Substitutions in a minibinder against a 4-vinyl reductase 4VR domain-containing protein

Target sequence (bacterial, possibly a single domain of the protein): MTQQDSPYNRLSLLNAVVIGFMVGTYEVMGRGGTQAIINMSGQYVGREILRFAAAHGEPIRTPDELCAFLIREGLTNQLELSESEEGFHTRIAHCRICPKKVGRYSFDGTACPWGGILAGALEQITGQRFSCTPRLTPGDICEIDLRRTG

Starting binder sequence: DEEEEEELYDFLKRIATRELKIAKKYMKGKGSEKELLKLIESVLRIMWEDLRPIMSEERFEKLKREIMEELFN

Co-folded model of the target and the binder:
Amino acid sequence: MTQQDSPYNRLSLLNAVVIGFMVGTYEVMGRGGTQAIINMSGQYVGREILRFAAAHGEPIRTPDELCAFLIREGLTNQLELSESEEGFHTRIAHCRICPKKVGRYSFDGTACPWGGILAGALEQITGQRFSCTPRLTPGDICEIDLRRTG
Amino acid sequence: DEEEEEELYDFLKRIATRELKIAKKYMKGKGSEKELLKLIESVLRIMWEDLRPIMSEERFEKLKREIMEELFN
């Protein structure tokens, strides 16, 4: 532990933007509007992550590659996507974009960008749309069901 | 290097801008322009708290100006 930590990787800075957006939105909208906005913006963030990876010669073409990229780039320490007929079951541990755990903010509710991010990225990878049902335990293992729609 | 830092800055700007455009669209017809400006200010203030260890205040002020231009053009 030093104040002279190595340069951050490119997507670690995304944490600051994502956390700032979630917390700032919550301060104004409260629980009633924040999750809807976070879900919509998360889908864009997920697609932008894929665009960014491709622009730098690292196109992401499979769910396994998505997990590896998100872990390598520092959004979470552990991420597992398990595919089924219904969609994907997601397990996230040591998340690095959680405002309650990482951002040191206290608020009611479970605003979380992962559902949108994964739905947006997986839609681009698979061509299928997903809805998300999170079962969040901040600071422990968060789970998200991503179900194919339509 | 300097080219890589500019690409990262542009990436962060694009993400923050789109996030705020989504919030602006969501609030259309639901709130006043003052509420939208309050949301934008709150978001940018919180972003600064996490960015200040790695970004100069001058550069963040430039980022804010560019985001506001995109949001209202």
């Amino acid at each position: 532990m030093t104040q002279q930590d190595s340069p951050y990787n490119r997507l670690s800075l995304l944490n600051a933007v994502v956390i700032g957006f979630m917390v700032g939105t919550y301060e104004v909208m409260g629980r009633g509007g924040t999750q809807a906005i976070i879900n919509m913006s998360g889908q864009y963030v997920g697609r932008e992550i894929l665009r960014f990876a491709a622009a730098h010669g690292e196109p992401i073409r499979t769910p396994d590659e998505l997990c590896a990229f998100l872990i390598r780039e520092g959004l979470t320490n552990q991420l597992e996507l398990s595919e089924s007929e219904e969609g994907f079951h997601t397990r996230i541990a040591h998340c690095r974009i959680c405002p309650k755990k990482v951002g040191r903010y206290s608020f009611d509710g479970t605003a979380c960008p992962w559902g949108g991010i994964l739905a947006g990225a997986l839609e681009q990878i698979t061509g299928q749309r997903f809805s998300c049902t999170p079962r969040l335990t901040p600071g422990d293992i968060c789970e998200i069901d991503l179900r194919r729609t339509g | 290097d300097e080219e890589e830092e500019e690409e990262l800055y542009d990436f962060l700007k694009r993400i923050a801008t789109r996030e705020l455009k989504i919030a602006k669209k969501y609030m259309k017809g639901k709130g006043s322009e003052k509420e939208l400006l309050k949301l934008i200010e709150s978001v940018l203030r919180i972003m600064w708290e996490d960015l200040r260890p790695i970004m100069s205040e001058e550069r963040f002020e430039k980022l804010k100006r560019e985001i506001m231009e995109e949001l209202f053009n």

All structures and binding effects described here were predicted by computation, and none was measured in the laboratory.

Step 1. The binder variant carrying I15->G, L20->Y and V43->T was set against the running best, the starting design, and its predicted binding was inferior. Binder I15 had lain against target L14, V17, Y44 and E48, while binder L20 and V43 both met target F21. The variant could not be placed reliably. Glycine removes a hydrophobic side chain and destabilizes helices, which made it a plausible cause.

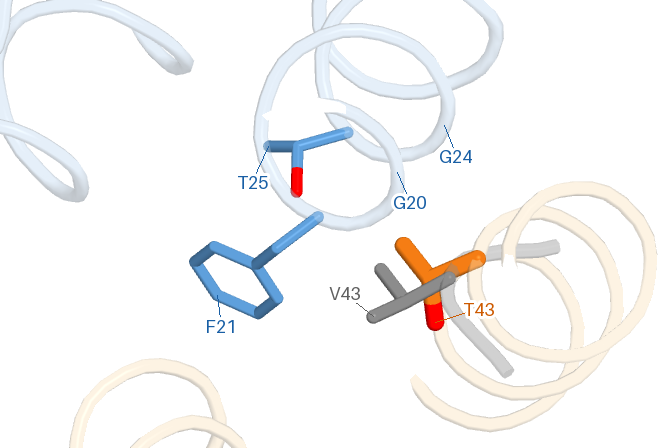
Binder V43->T near target G20, F21, G24 and T25, with the old side chain in gray, the new one in orange and target residues in blue. Each close-up shows one of several predicted models, with close polar atoms joined by dashes; the text goes by what most predictions agree on, which may be fewer bonds.

Step 2. Under I15->K, L20->V and Y26->R, predicted affinity went down sharply. The ring of binder Y26 had covered target M29, G33, A36, I37 and M40. No dependable complex emerged, but positive charges at positions 15 and 26 probably suited their largely nonpolar surroundings poorly.

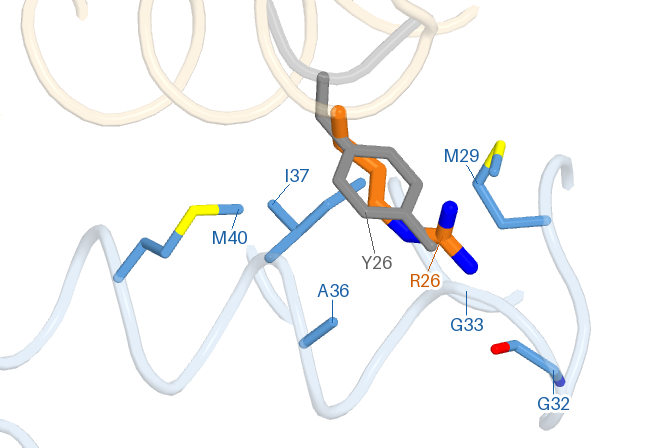
Binder Y26->R, overlaid on the earlier design's pose, near target M29, A36, I37 and M40.

Step 3. For this binder, L12->I with M27->W was predicted to hinder binding severely. Binder L12 had rested on target L13 and V17, and binder M27 on target M29. The variant's position was uncertain. Isoleucine preserves size and hydrophobicity, so the bulky tryptophan seemed the likelier difficulty.

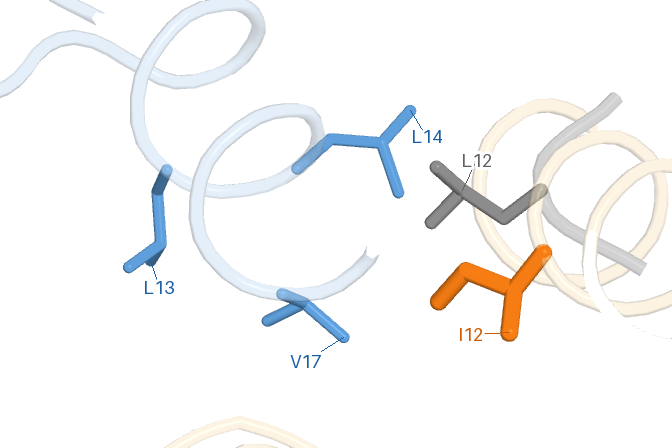
Binder L12->I near target L13, L14 and V17.

Step 4. With R14->M and S42->T, binding was expected to decrease relative to the running best. Binder R14 had formed a salt bridge with target E48, despite the like charge of target R51 nearby. Binder S42 had hydrogen-bonded to target E27 and the backbone of target G24. The new contacts were unresolved, but methionine cannot form a salt bridge, which may have mattered.

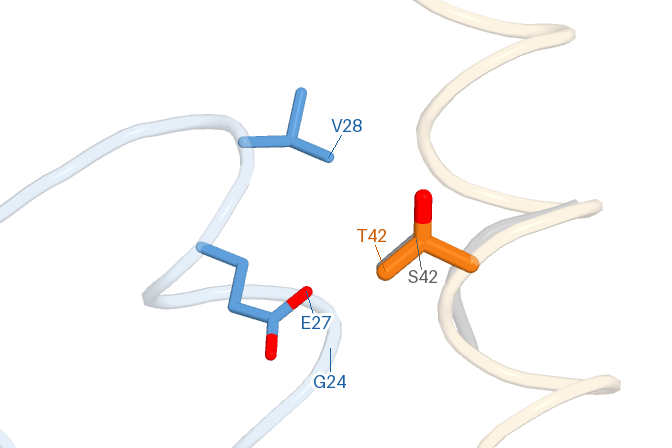
Binder S42->T near target G24, E27 and V28.

Step 5. R18->W, M47->F and I54->V made predicted binding essentially no different, and were not kept. Binder W18 still met target Y44, and binder V54 still met target Y8 and L13. Binder F47 added target F21 to the methionine's contacts with target V17 and G20, while binder Y26 lost target M40. The larger aromatic side chains appeared to be accommodated without net benefit.

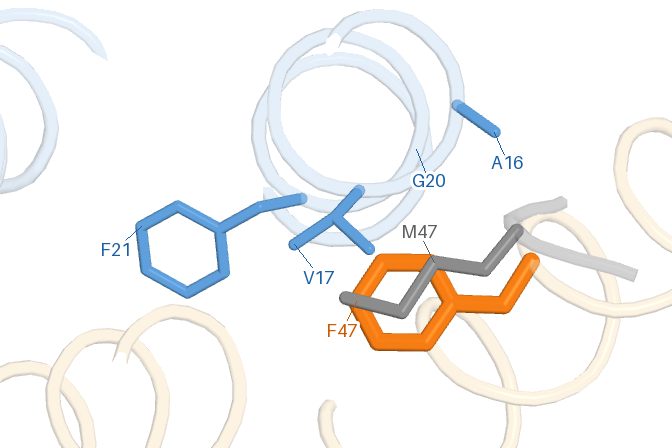
Binder M47->F near target A16, V17, G20 and F21.

Step 6. Against the running best, the variant with E7->D, A23->V and I54->M showed inferior modelled binding. Binder E7 had hydrogen-bonded to target H56, A23 had fitted against target F21 and I37, and I54 had met target Y8 and L13. Without a trustworthy structure the cause remained open: aspartate might have fallen short of the histidine, or valine might have crowded the alanine's site.

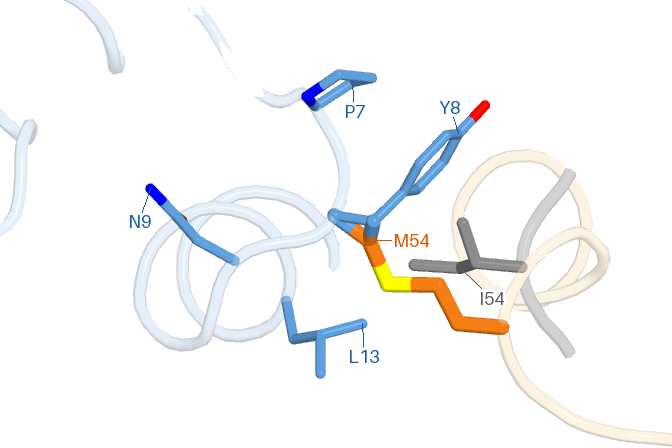
Binder I54->M near target P7, Y8, N9 and L13.

Step 7. Under L20->K and K38->R, computed affinity went down, and the variant had no well-defined placement. Binder K38 had only grazed target V28, and arginine preserved its charge. The more probable cause was the charged lysine replacing binder L20 beside the ring of target F21.

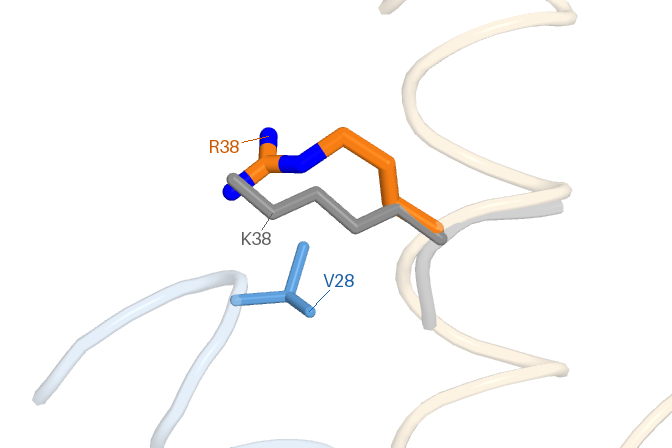
Binder K38->R near target V28.

Step 8. Together, E19->K and S42->V were predicted to hinder binding. Binder E19 had lain against target F21 and S41, and lysine reversed its charge. Valine removed the hydroxyl with which binder S42 had bonded to target G24 and E27. The modelled complex was too uncertain to show which change mattered.

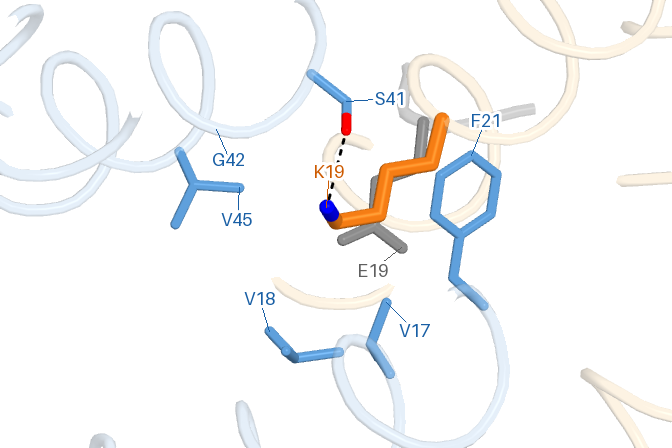
Binder E19->K near target V17, F21, S41 and V45.

Step 9. Once R18->W, V43->Y and L51->V were introduced, binding was expected to decrease greatly. No reliable arrangement was found. Binder W18, beside target Y44, had been tolerated in step 5, which pointed to the other substitutions. Tyrosine was probably too large where binder V43 had approached target F21 and G24, and valine may have been too short to replace binder L51 against target A16.

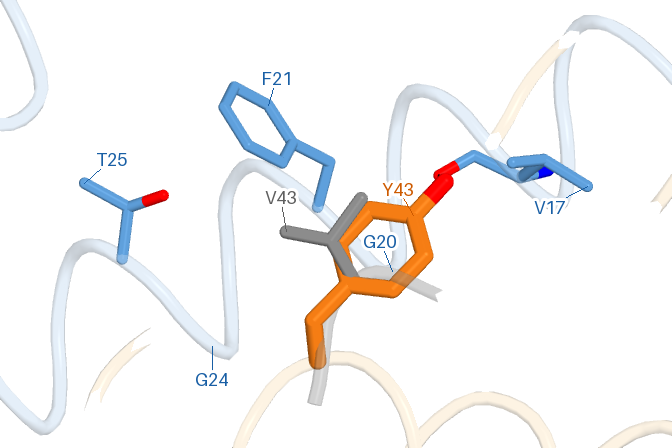
Binder V43->Y near target G20, F21, G24 and T25.

Step 10. K38->R with V43->T made predicted binding stronger, and this variant became the running best. Binder R38 settled against target V28, which lysine had only brushed. Binder T43, similar in size to valine, kept target F21 and exchanged target G24 for G20. Binder L39 lost target M29, M47 lost target G20, and S42 lost its backbone hydrogen bond to target G24, so the contacts did not fully explain the gain. The result suggested that the losses in steps 1 and 7 had come from the accompanying substitutions.

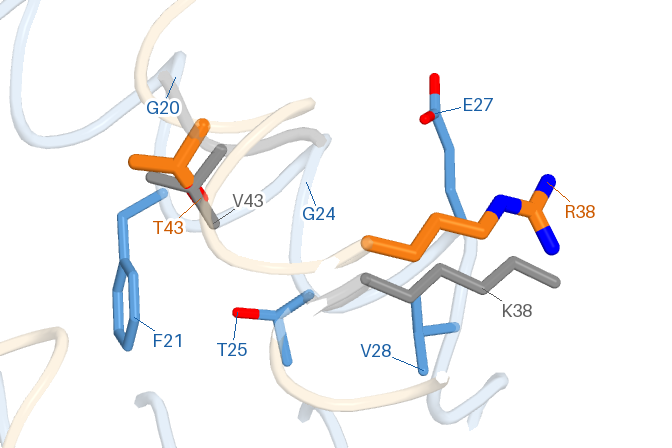
Binder V43->T and K38->R near target G20, F21, G24, E27 and V28.

Step 11. The variant with F11->R, L12->F and I54->T was set against the new running best, and its predicted binding was far inferior. Binder F11 had lain among target L11, L14, E48 and F52, L12 against target L13 and V17, and I54 against target L13. The variant could not be positioned with confidence. Adding charge, bulk and polarity together probably disrupted this hydrophobic patch.

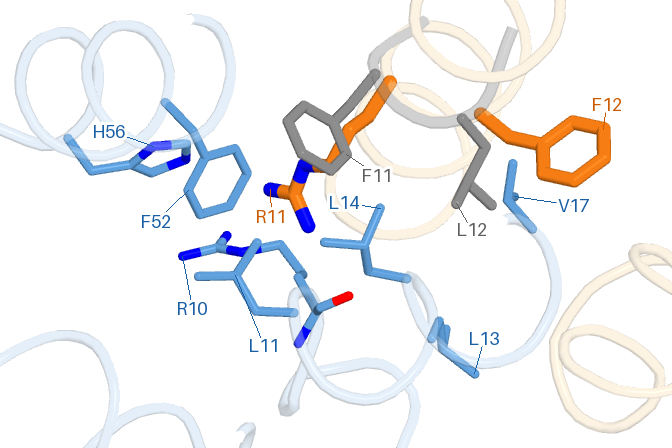
Binder F11->R and L12->F, overlaid on the earlier design's pose, near target L11, L13, L14, V17 and F52.

Step 12. Under E4->Y and R14->Y, modelled affinity went down steeply, and the binder's placement was unresolved. Binder E4 had made only marginal contact with target R10. As in step 4, replacing binder R14 removed the charge paired with target E48, which seemed the more important change.

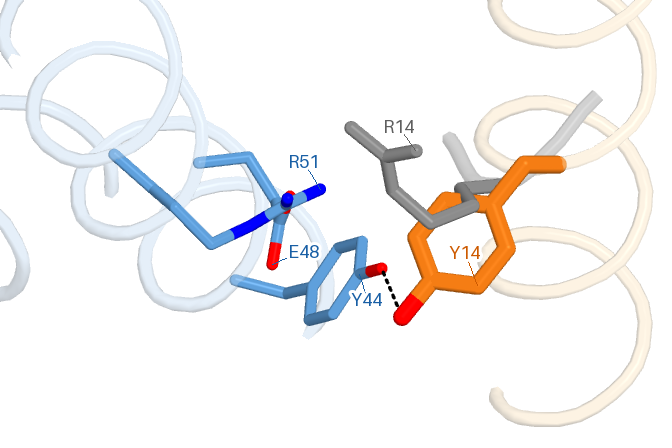
Binder R14->Y near target Y44, E48 and R51.

Step 13. E19->N, L51->M and I54->V were predicted to help binding greatly, and were carried forward into the running best. Binder N19 kept target F21 and formed a hydrogen bond to target S41. A neutral amide may have suited this partly nonpolar site better than glutamate or lysine. Flexible binder M51 reached target L13 as well as A16, V54 added target P7 to its contact with target L13, and L12 gained target L14. The individual contributions could not be separated.

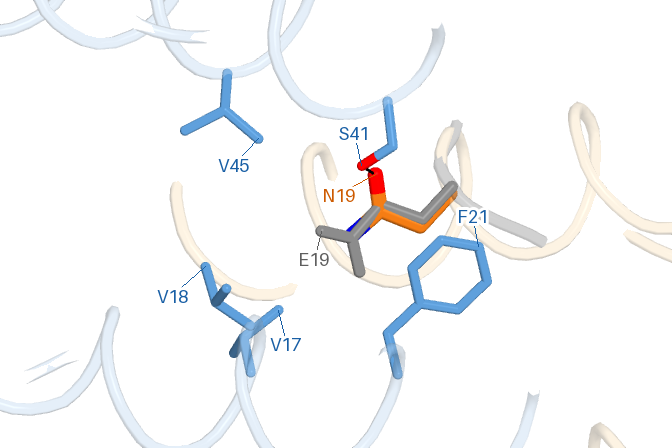
Binder E19->N near target V17, F21, S41 and V45.

Step 14. With M47->Y and M55->R, binding was expected to fall far below that of the running best. Binder M47 had met target V17, and loop residue M55 had skimmed target L13. No credible complex was obtained. Since phenylalanine had been tolerated at position 47, burial of the tyrosine hydroxyl, or the new charge near target L13, was a likelier explanation than the ring itself.

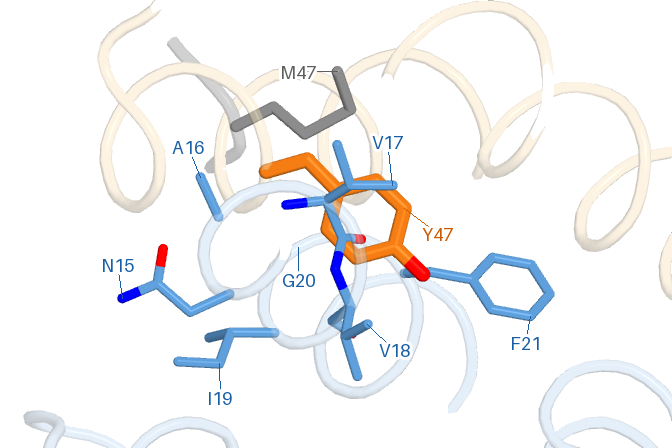
Binder M47->Y, overlaid on the earlier design's pose, near target A16, V17, G20 and F21.

Step 15. I15->F with I22->M made computed binding much weaker. Binder I15 had fitted against target L14, V17 and E48, and binder I22 against target M40 and S41. The new contacts could not be established. Both replacements were hydrophobic, which suggested that shape also mattered at one or both sites.

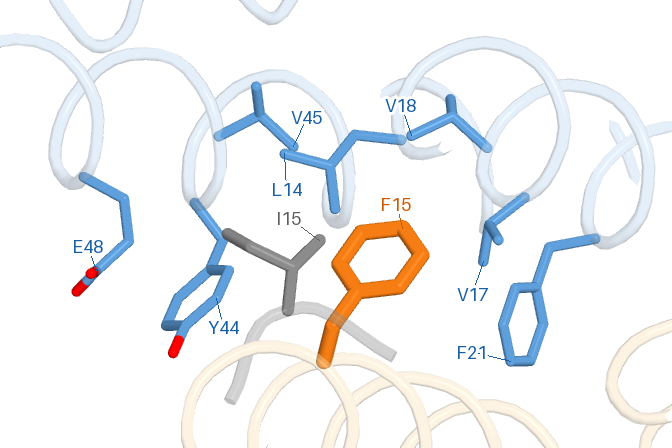
Binder I15->F near target L14, V17, Y44 and E48.

Step 16. Compared with the running best, the variant with L12->I, N19->P and E35->R had far inferior predicted binding. Binder P19 stayed against target F21 and S41 but lacked the hydrogen bond, and proline probably distorted the first helix. Along that helix, F11 lost target L11 and L14, I12 lost target L14, and A23 lost target F21, although a few contacts formed elsewhere. Binder R35 only brushed target V28 and M29, whereas glutamate had rested on target V28.

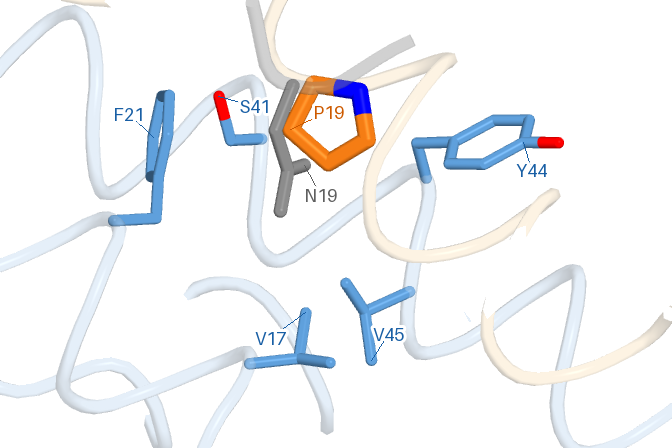
Binder N19->P near target V17, F21, S41 and Y44.

Step 17. Under R38->K and E49->D, predicted affinity held roughly steady, and the running best was retained. Binder K38 kept target V28 but lacked the hydrogen bond that arginine had by then formed to the backbone of target E27. Binder D49 remained peripheral, grazing target R104 and Y105, and binder I46 gained target I19. Both substitutions conserved charge, and the lost bond appeared dispensable in this combination.

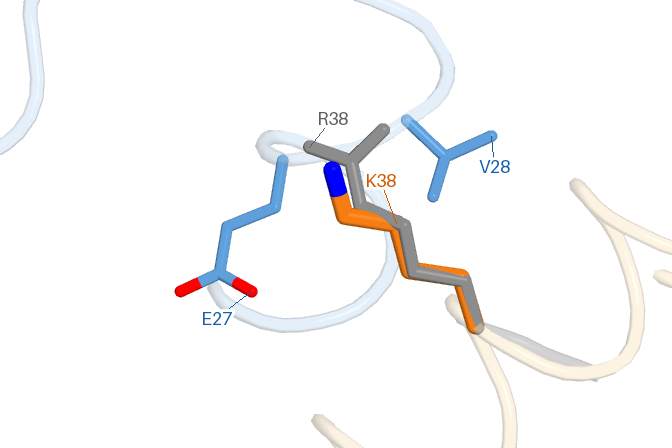
Binder R38->K near target E27 and V28.

Step 18. L12->I, R18->G and S42->I were predicted to help binding, and gave a new running best. Binder I12 retained target L13, L14 and V17, which suggested that it had not driven the losses in steps 3 and 16. Binder I42 traded a hydrogen bond to target E27 for close contact with target V23, G24 and E27, perhaps covering more surface than threonine or valine could. Binder G18 largely gave up target Y44, but R14 gained a backbone hydrogen bond with that residue, and L8 gained target L13. The improvement came even though binder N19 lost its hydrogen bond to target S41, R45 its salt bridge with target E27, and V54 its contact with target L13.

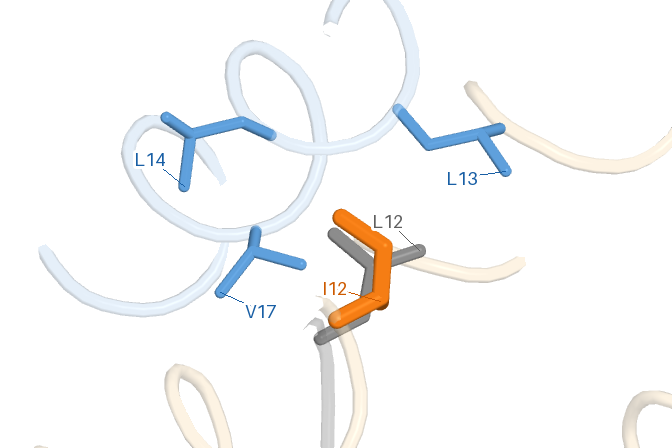
Binder L12->I near target L13, L14 and V17.

Step 19. Once R14->Q and L39->D were introduced, binding was expected to decrease greatly, with no dependable placement on the target. Glutamine could not preserve the salt bridge from binder R14 to target E48. Aspartate put a charge where binder L39 had lain against target T25 and V28. Either change could plausibly have been damaging.

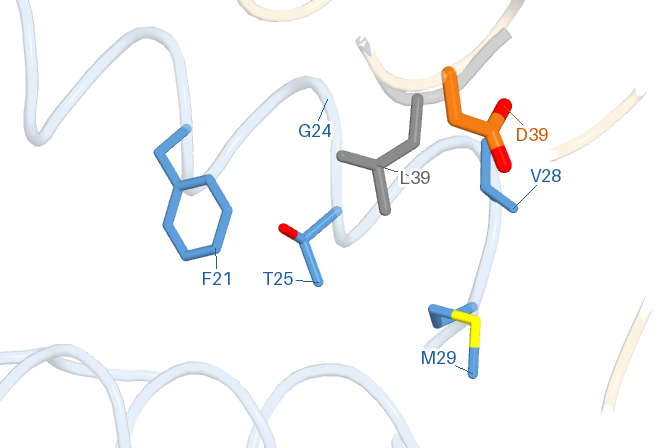
Binder L39->D, overlaid on the earlier design's pose, near target T25, V28 and M29.

The best design overall was that of step 18, which carried L12->I, R18->G, E19->N, K38->R, S42->I, V43->T, L51->M and I54->V. Its interface was modelled with confidence, and its predicted binding was far stronger than that of the starting design.

Final binder sequence: DEEEEEELYDFIKRIATGNLKIAKKYMKGKGSEKELLRLIEITLRIMWEDMRPVMSEERFEKLKREIMEELFN

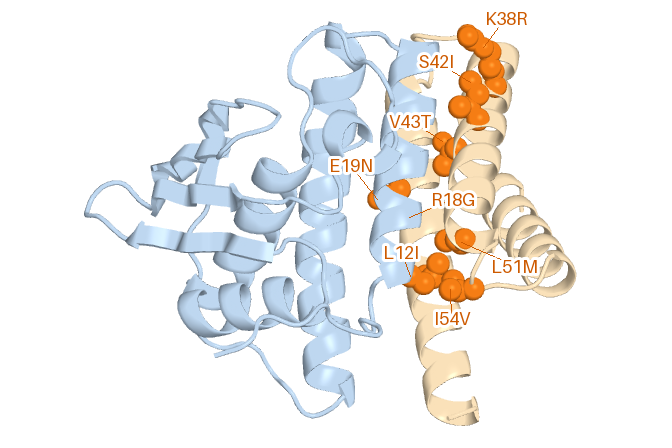
The whole final complex, with the target in pale blue, the binder in pale orange and side chains that differ from the start as orange spheres.

The predictions favored a largely hydrophobic face formed by both binder helices, although preferences at single positions remained inferences from combined substitutions. On the first helix, they favored aromatic F11 against target L11, L14 and F52, and branched aliphatic residues at 12 and 15 around target L14 and V17. Binder L20 and small A23 met target F21, while I22 and aromatic Y26 covered the region around target M40. The favored polar residues were R14, paired with target E48, and neutral N19 beside target S41.

On the second helix, the predictions favored leucine at 39 against target T25 and V28, isoleucine at 42 and 46 around target V23, and compact threonine at 43 facing target G20 and F21. Nonpolar residues suited positions 47 and 51, against target L13, A16 and V17. Positions 18, 38 and 49 appeared more permissive. The predictions disfavored variants that lost R14, put charge at 11, 15, 20, 26 or 39, placed large rings at 12, 15, 27 or 43, or introduced proline into the first helix.